Redesigning a minibinder against a DUF5659 protein

The target is a DUF5659 domain-containing protein from unclassified Candidatus Dependentiae.

Target sequence: MQCQYYQAIVDVPHTWFVCGILRNEDNLVFERTLETDPRILEFFVTAEQEAEFLDLMHYFISCGYLESLQKMENRLCC

Starting minibinder: SEEELRRRRRRIMLRLADLAPRLEAAAKAGDKERARRIIEELEQIVDDAMNSEDVNENLLEFLERMRDWIEEIKARQ

A model of the two together, with the target as the first chain:
Amino acid sequence: MQCQYYQAIVDVPHTWFVCGILRNEDNLVFERTLETDPRILEFFVTAEQEAEFLDLMHYFISCGYLESLQKMENRLCC
Amino acid sequence: SEEELRRRRRRIMLRLADLAPRLEAAAKAGDKERARRIIEELEQIVDDAMNSEDVNENLLEFLERMRDWIEEIKARQ
Repeated sequence: MQCQYYQAIVDVPHTWFVCGILRNEDNLVFERTLETDPRILEFFVTAEQEAEFLDLMHYFISCGYLESLQKMENRLCC
Repeated sequence: SEEELRRRRRRIMLRLADLAPRLEAAAKAGDKERARRIIEELEQIVDDAMNSEDVNENLLEFLERMRDWIEEIKARQ
């Protein structure tokens, strides 16, 4: 099992929408706000669930809740 | 099945997430009639979901937060 890492900019007043919906998806993703910039959400997702995660992220982008979704190097494993 | 319940909860939450920016836009534009119609739809979805077998702890918390948010918008009308 491999852990993929993403960051996105969230529309802060709607963070609760994003997090609430993600929490409904048991074991899909672990998300948290970046300590140094609360406008950025970090996402940790398994390679097996990455496709489902990206579908949901693109939906949030289409709604205007997220932008700048970026896959990044992750030195932490999930 | 748990997978089917999870999909139904997802559909509820995504419908609410789709309507919310439309309510904000209507409220910002001062379009009180459109805002009222969207509020009615949001409240109906929330009420139906809360009385359904779909509800779990996470969905209940989300729906309660949604009600609070709707009331904040109504107070600004």

None of these binders was made or tested, so every structure and binding effect described here is a prediction.

What happens with P21H, at a proline in the binder's first helix that only grazes target C63 and Y65? The change is predicted to be neutral, and the starting design remains the current lead. The histidine rests against target C63 and hydrogen-bonds to its backbone, while binder A17 loses its packing against target Y65. Gain and loss may cancel.

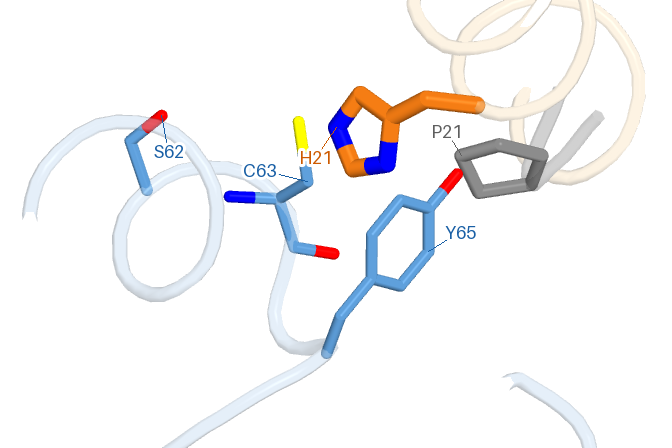
P21H beside target S62, C63 and Y65, with the old side chain in gray, the new one in orange and target residues in blue. The close-ups each come from a single predicted structure, whose polar contacts are dashed; the description keeps to bonds found in a majority of the models.

How does L14V fare, shortening a first-helix leucine that lies against target I21 and Y59? It outperforms the start in silico and is carried forward. Valine keeps the packing and backbone hydrogen bond with Y59 but gives up I21. Binder F62 also loses target I21, and binder R10 loses its salt bridge to target E52, so the contacts do not explain the gain.

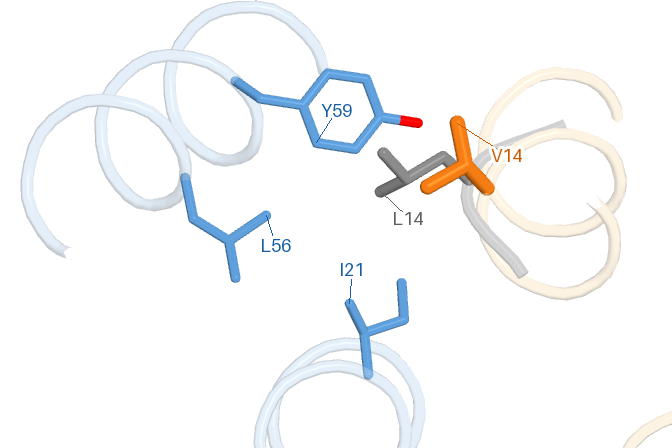
L14V with target I21, L56 and Y59.

Next door, binder M13 touches target G20, I21 and N24. What does M13I do? The predicted effect is positive, and this variant becomes the current lead. Isoleucine retains I21 and N24. Binder P21 and E24 now pack against target C63 and H14 respectively, the backbone hydrogen bond to target Y59 passes from binder V14 to A17, and binder R6 lets go of target N24 and E25. The shorter, stiffer side chain may let the helix settle differently.

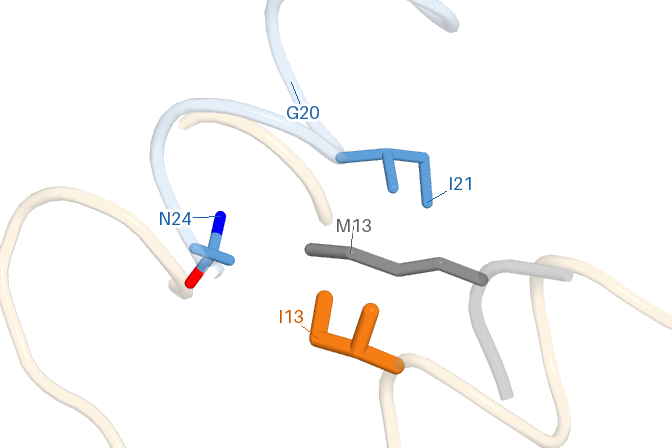
M13I with target G20, I21 and N24.

Does the position of the branch matter, if I13L replaces the isoleucine lying on target I21 and N24 with its isomer? The variant underperforms in silico, so isoleucine stays. Leucine touches N24 but misses I21, and binder P21 loses target Y65. Added packing of binder A17 on target Y59 and binder M66 on target F17 apparently does not compensate in this setting.

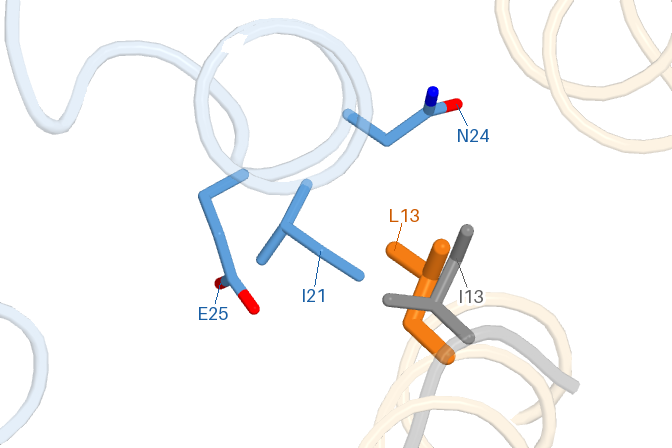
I13L with target I21, N24 and E25.

Binder E57, in the third helix, has no lasting contact with the target. What comes of E57D? It is predicted to be neutral and is not kept. Aspartate preserves the charge and likewise finds no steady partner, which probably leaves the interface undisturbed.

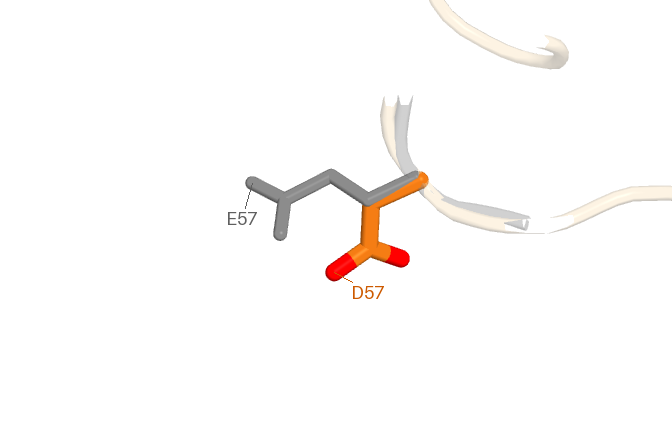
E57D, with no target residue near enough to draw.

What does P21H do in the current lead, where the proline sits against target F17, C63 and Y65? Here it is predicted to be strongly deleterious, and proline stays. Histidine holds only C63, and two hydrogen bonds disappear, from binder A17 to target Y59 and from binder E24 to target Y65. The same change was neutral when proline scarcely reached this surface, which suggests that the closer fit leaves less room for a larger ring.

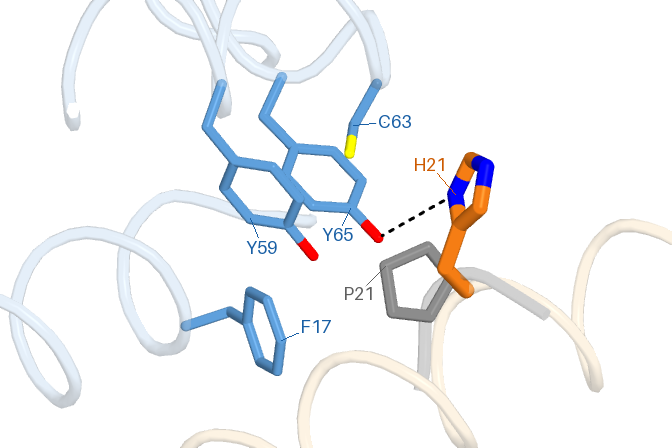
P21H with target F17, Y59, C63 and Y65.

How do L16M, A17I, D18P and L59I work together? Beforehand, binder L16 and D18 just brush target F17 and Y59 respectively, while binder A17 and L59 make backbone hydrogen bonds to target Y59 and N24. The predicted effect is negative, and all four are dropped.

The new I17 reaches across target F17, I21, Y59, F60, C63 and Y65, and binder M16, P18 and I59 pack against target F17, Y59 and N24 in turn. Yet binder I13, A20 and P21 lose their respective contacts with target I21, F17 and C63. Isoleucine may prop its neighbours away, or proline may strain the first helix, but the changes cannot be judged separately.

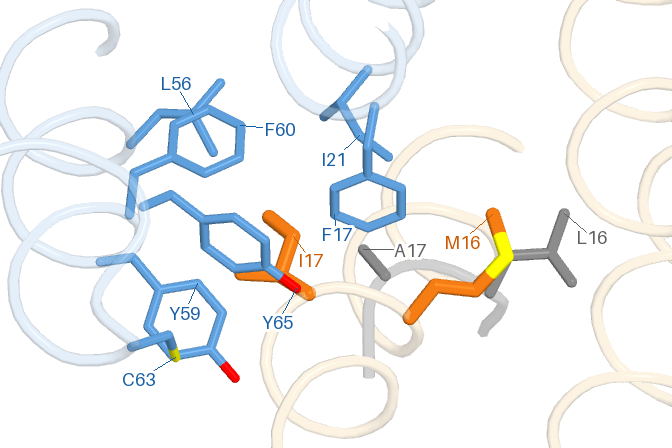
A17I and L16M with target F17, I21, L56, Y59, F60, C63 and Y65.

What about R6T, A17P, A20L and R65F? In the current lead, binder R6 skims target D26, binder A17 has its backbone bond to target Y59, binder A20 meets target F17, and binder R65 lies along target W16. The variant underperforms by a wide margin in silico and is discarded. It cannot be placed reliably on the target, so its contacts are unknown. A mid-helix proline or extra bulk at position 20 could be responsible.

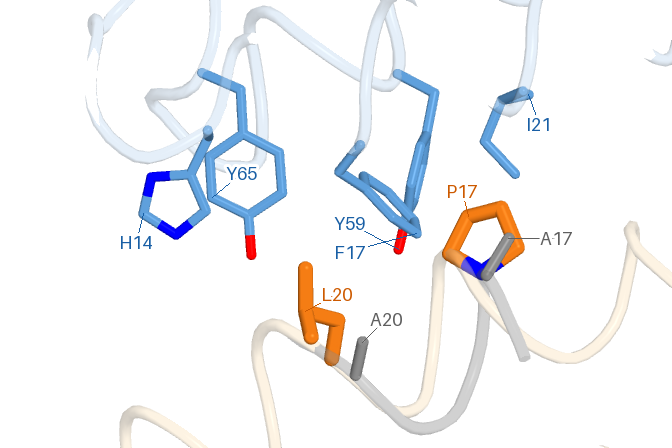
A17P and A20L with target H14, F17, I21, Y59 and Y65.

Does Q77L matter, at the binder's C-terminus, where glutamine has no steady target partner? The prediction hardly moves, and the current lead stands. Leucine finds no partner either, so its hydrophobic surface presumably goes unused.

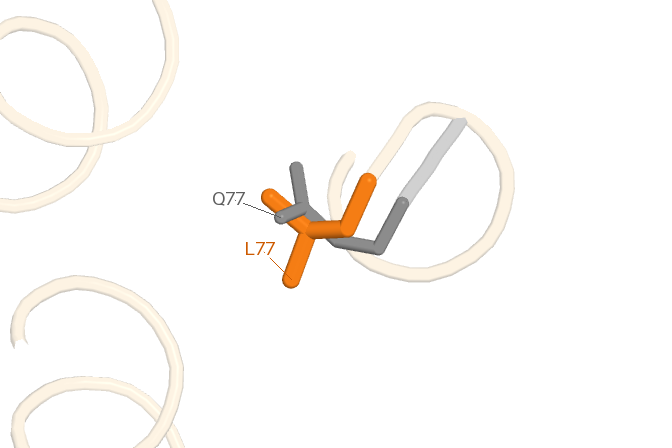
Q77L, with no target residue close enough to show.

Binder R10 forms a salt bridge with target E25, and binder N58 hydrogen-bonds with target R23 and N24. Binder L16 still grazes target F17, and binder A17 still bonds to target Y59. What follows from R10F, L16V, A17N and N58S? The predicted effect is strongly negative, and none is kept. No dependable model of the complex emerges. Removing the charge at position 10 and pointing a polar amide from position 17 toward hydrophobic residues are both plausible causes.

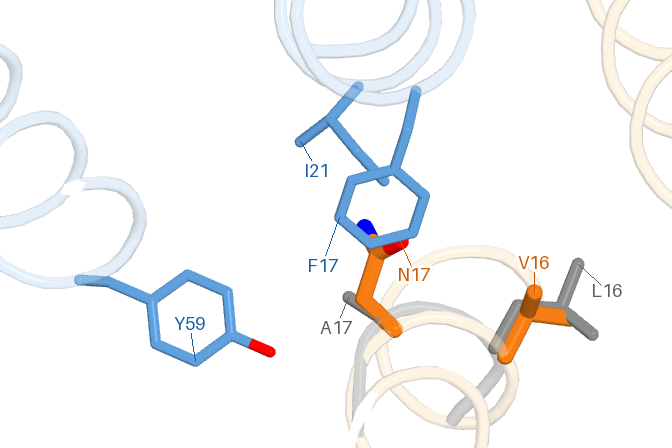
A17N and L16V, laid onto the earlier design's pose, with target F17, I21 and Y59.

How does the combination of A17V, D18T, N58H and D68P compare? Binder A17 bonds through the backbone to target Y59, which binder D18 only brushes; binder N58 bonds to target R23 and N24, and binder D68 has no regular contact. The set is predicted to be beneficial, and all four changes enter the current lead.

Valine keeps the backbone bond and adds packing against target F17, I21 and Y59. Binder T18 remains marginal, H58 keeps only the bond to target N24, and P68 stays out of the interface. A modest hydrophobic side chain filling space at position 17 is the likeliest explanation, although no variant isolates it.

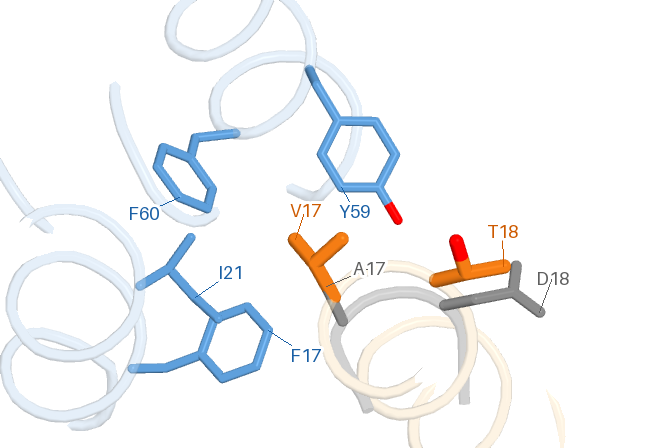
A17V and D18T with target F17, I21, Y59 and F60.

With valine one turn away, what does I13L do to the binder residue resting on target I21 and N24? This time it is predicted to be neutral, and isoleucine is retained. Leucine now reaches both residues. Binder R6 regains target N24 and E25, and binder R10 regains target E52. Further along the helix, binder V17 and E24 lose hydrogen bonds to target Y59 and Y65, and binder P21 loses target C63. Keeping hold of target I21 may be why leucine is tolerated here when it was not before.

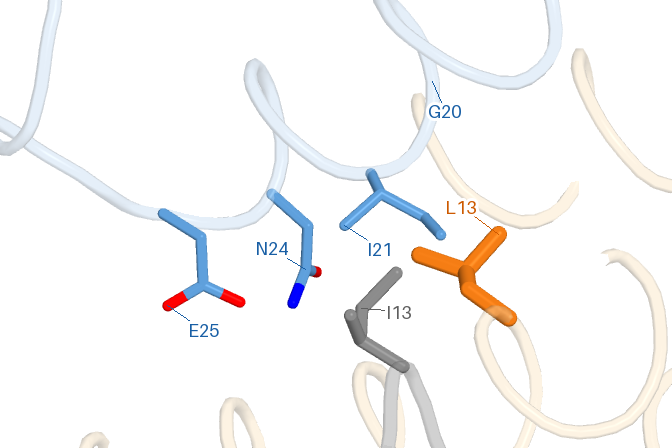
I13L with target G20, I21, N24 and E25.

Binder R76, at the end of the third helix, makes no sustained contact with the target. Does removing its charge with R76Q count? The variant performs about as well as the current lead in silico and is not adopted. Glutamine also stays clear of the target, probably too distant to matter.

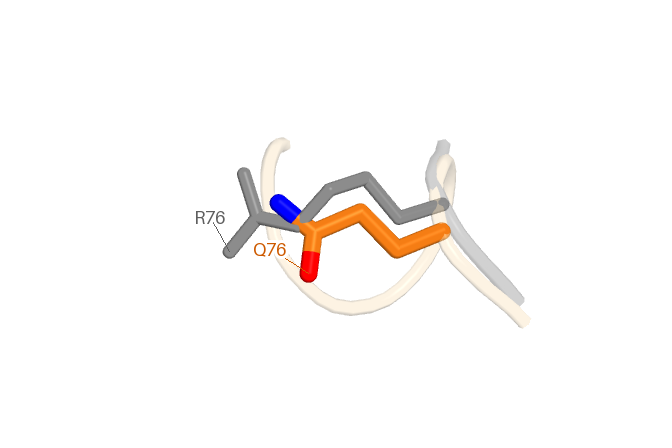
R76Q, with no target residue within drawing range.

And what of adding a charge with Q44R, at a second-helix glutamine that has no steady target contact? The predicted effect is negligible, so glutamine remains. Arginine picks up no partner, consistent with this helix lying outside the interface.

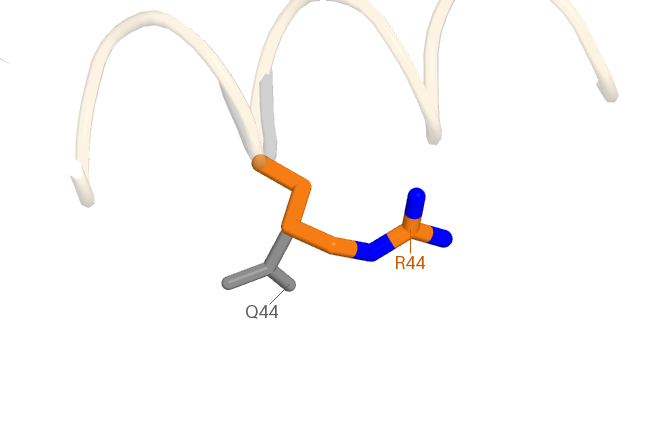
Q44R, with no target residue nearby to draw.

What results from R6L, L16M, E24V and F62L? Binder R6 and L16 lightly touch target D26 and F17 respectively, binder E24 hydrogen-bonds to target H14 and Y65, and binder F62 spans target W16, F17, G20 and I21. The combination is predicted to be highly deleterious and is set aside. Its position on the target is too uncertain to read contacts from. Valine cannot make glutamate's side-chain hydrogen bonds, and leucine covers less surface than phenylalanine, so either loss may contribute.

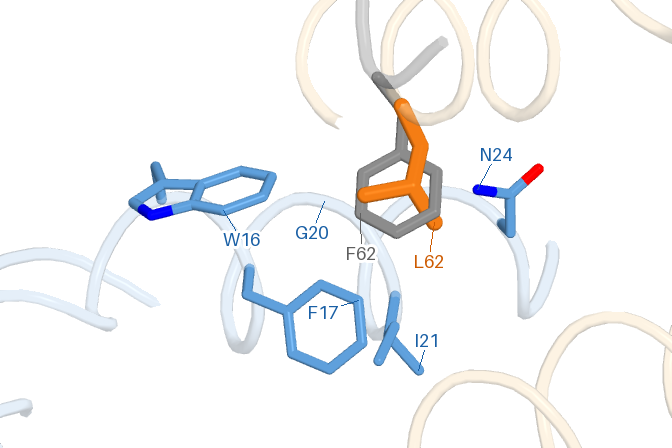
F62L with target W16, F17, G20, I21 and N24.

How does the binder respond to T18N, L59N, F62P and W69Y? Its T18 grazes target Y59, its L59 has a backbone bond to target N24, its F62 covers the patch just described, and its W69 leans on target W16. The variant underperforms severely in silico and is not kept. Again, no trustworthy bound arrangement is found. Proline at position 62 removes the aromatic ring and could bend the third helix, though the other changes may share the blame.

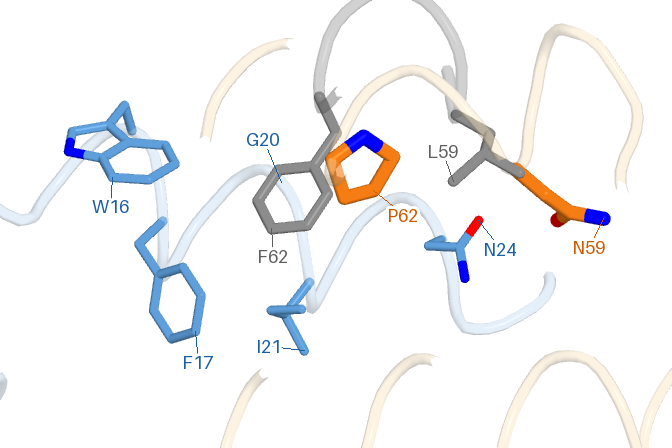
F62P and L59N with target W16, F17, G20, I21 and N24.

The best design overall carries M13I, L14V, A17V, D18T, N58H and D68P. It far outperforms the start in silico, and its interface is predicted with confidence.

Final sequence: SEEELRRRRRRIIVRLVTLAPRLEAAAKAGDKERARRIIEELEQIVDDAMNSEDVNEHLLEFLERMRPWIEEIKARQ

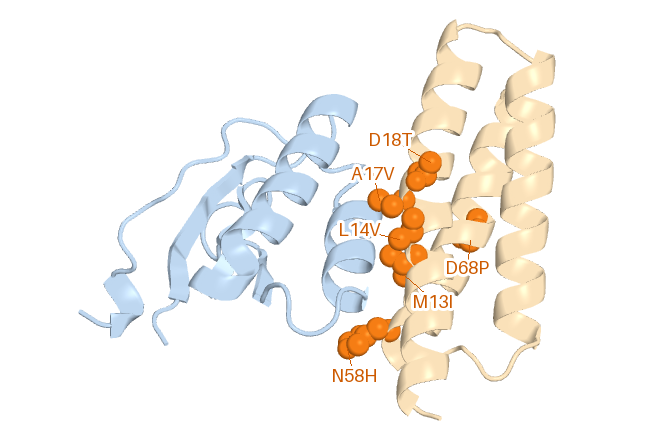
The final complex, with the target in pale blue, the binder in pale orange and side chains that differ from the start as orange spheres.

Against this target, the predictions favor compact hydrophobic side chains along the binder's first helix: isoleucine at 13 against target I21 and N24, valine at 14, and valine at 17 against target F17, I21 and Y59. Alanine at 20 meets target F17, and proline at 21 fits target C63 and Y65. On the third helix, the favored designs keep aromatic F62 over target W16, F17, G20 and I21, with binder R65, M66 and W69 gathered around target W16. Polar contacts line the edges, joining binder R10 to target E25, binder E24 to target H14 and Y65, and the backbone at binder 58 and 59 to target N24.

The predictions argue against histidine at 21 once that site fits closely. Less certainly, because these changes came in groups, they disfavor replacing binder F62 or E24, adding bulk at 20, placing asparagine at 17, or putting proline at 17 or 18. The single changes at binder 44, 57, 76 and 77, away from the target, make little predicted difference.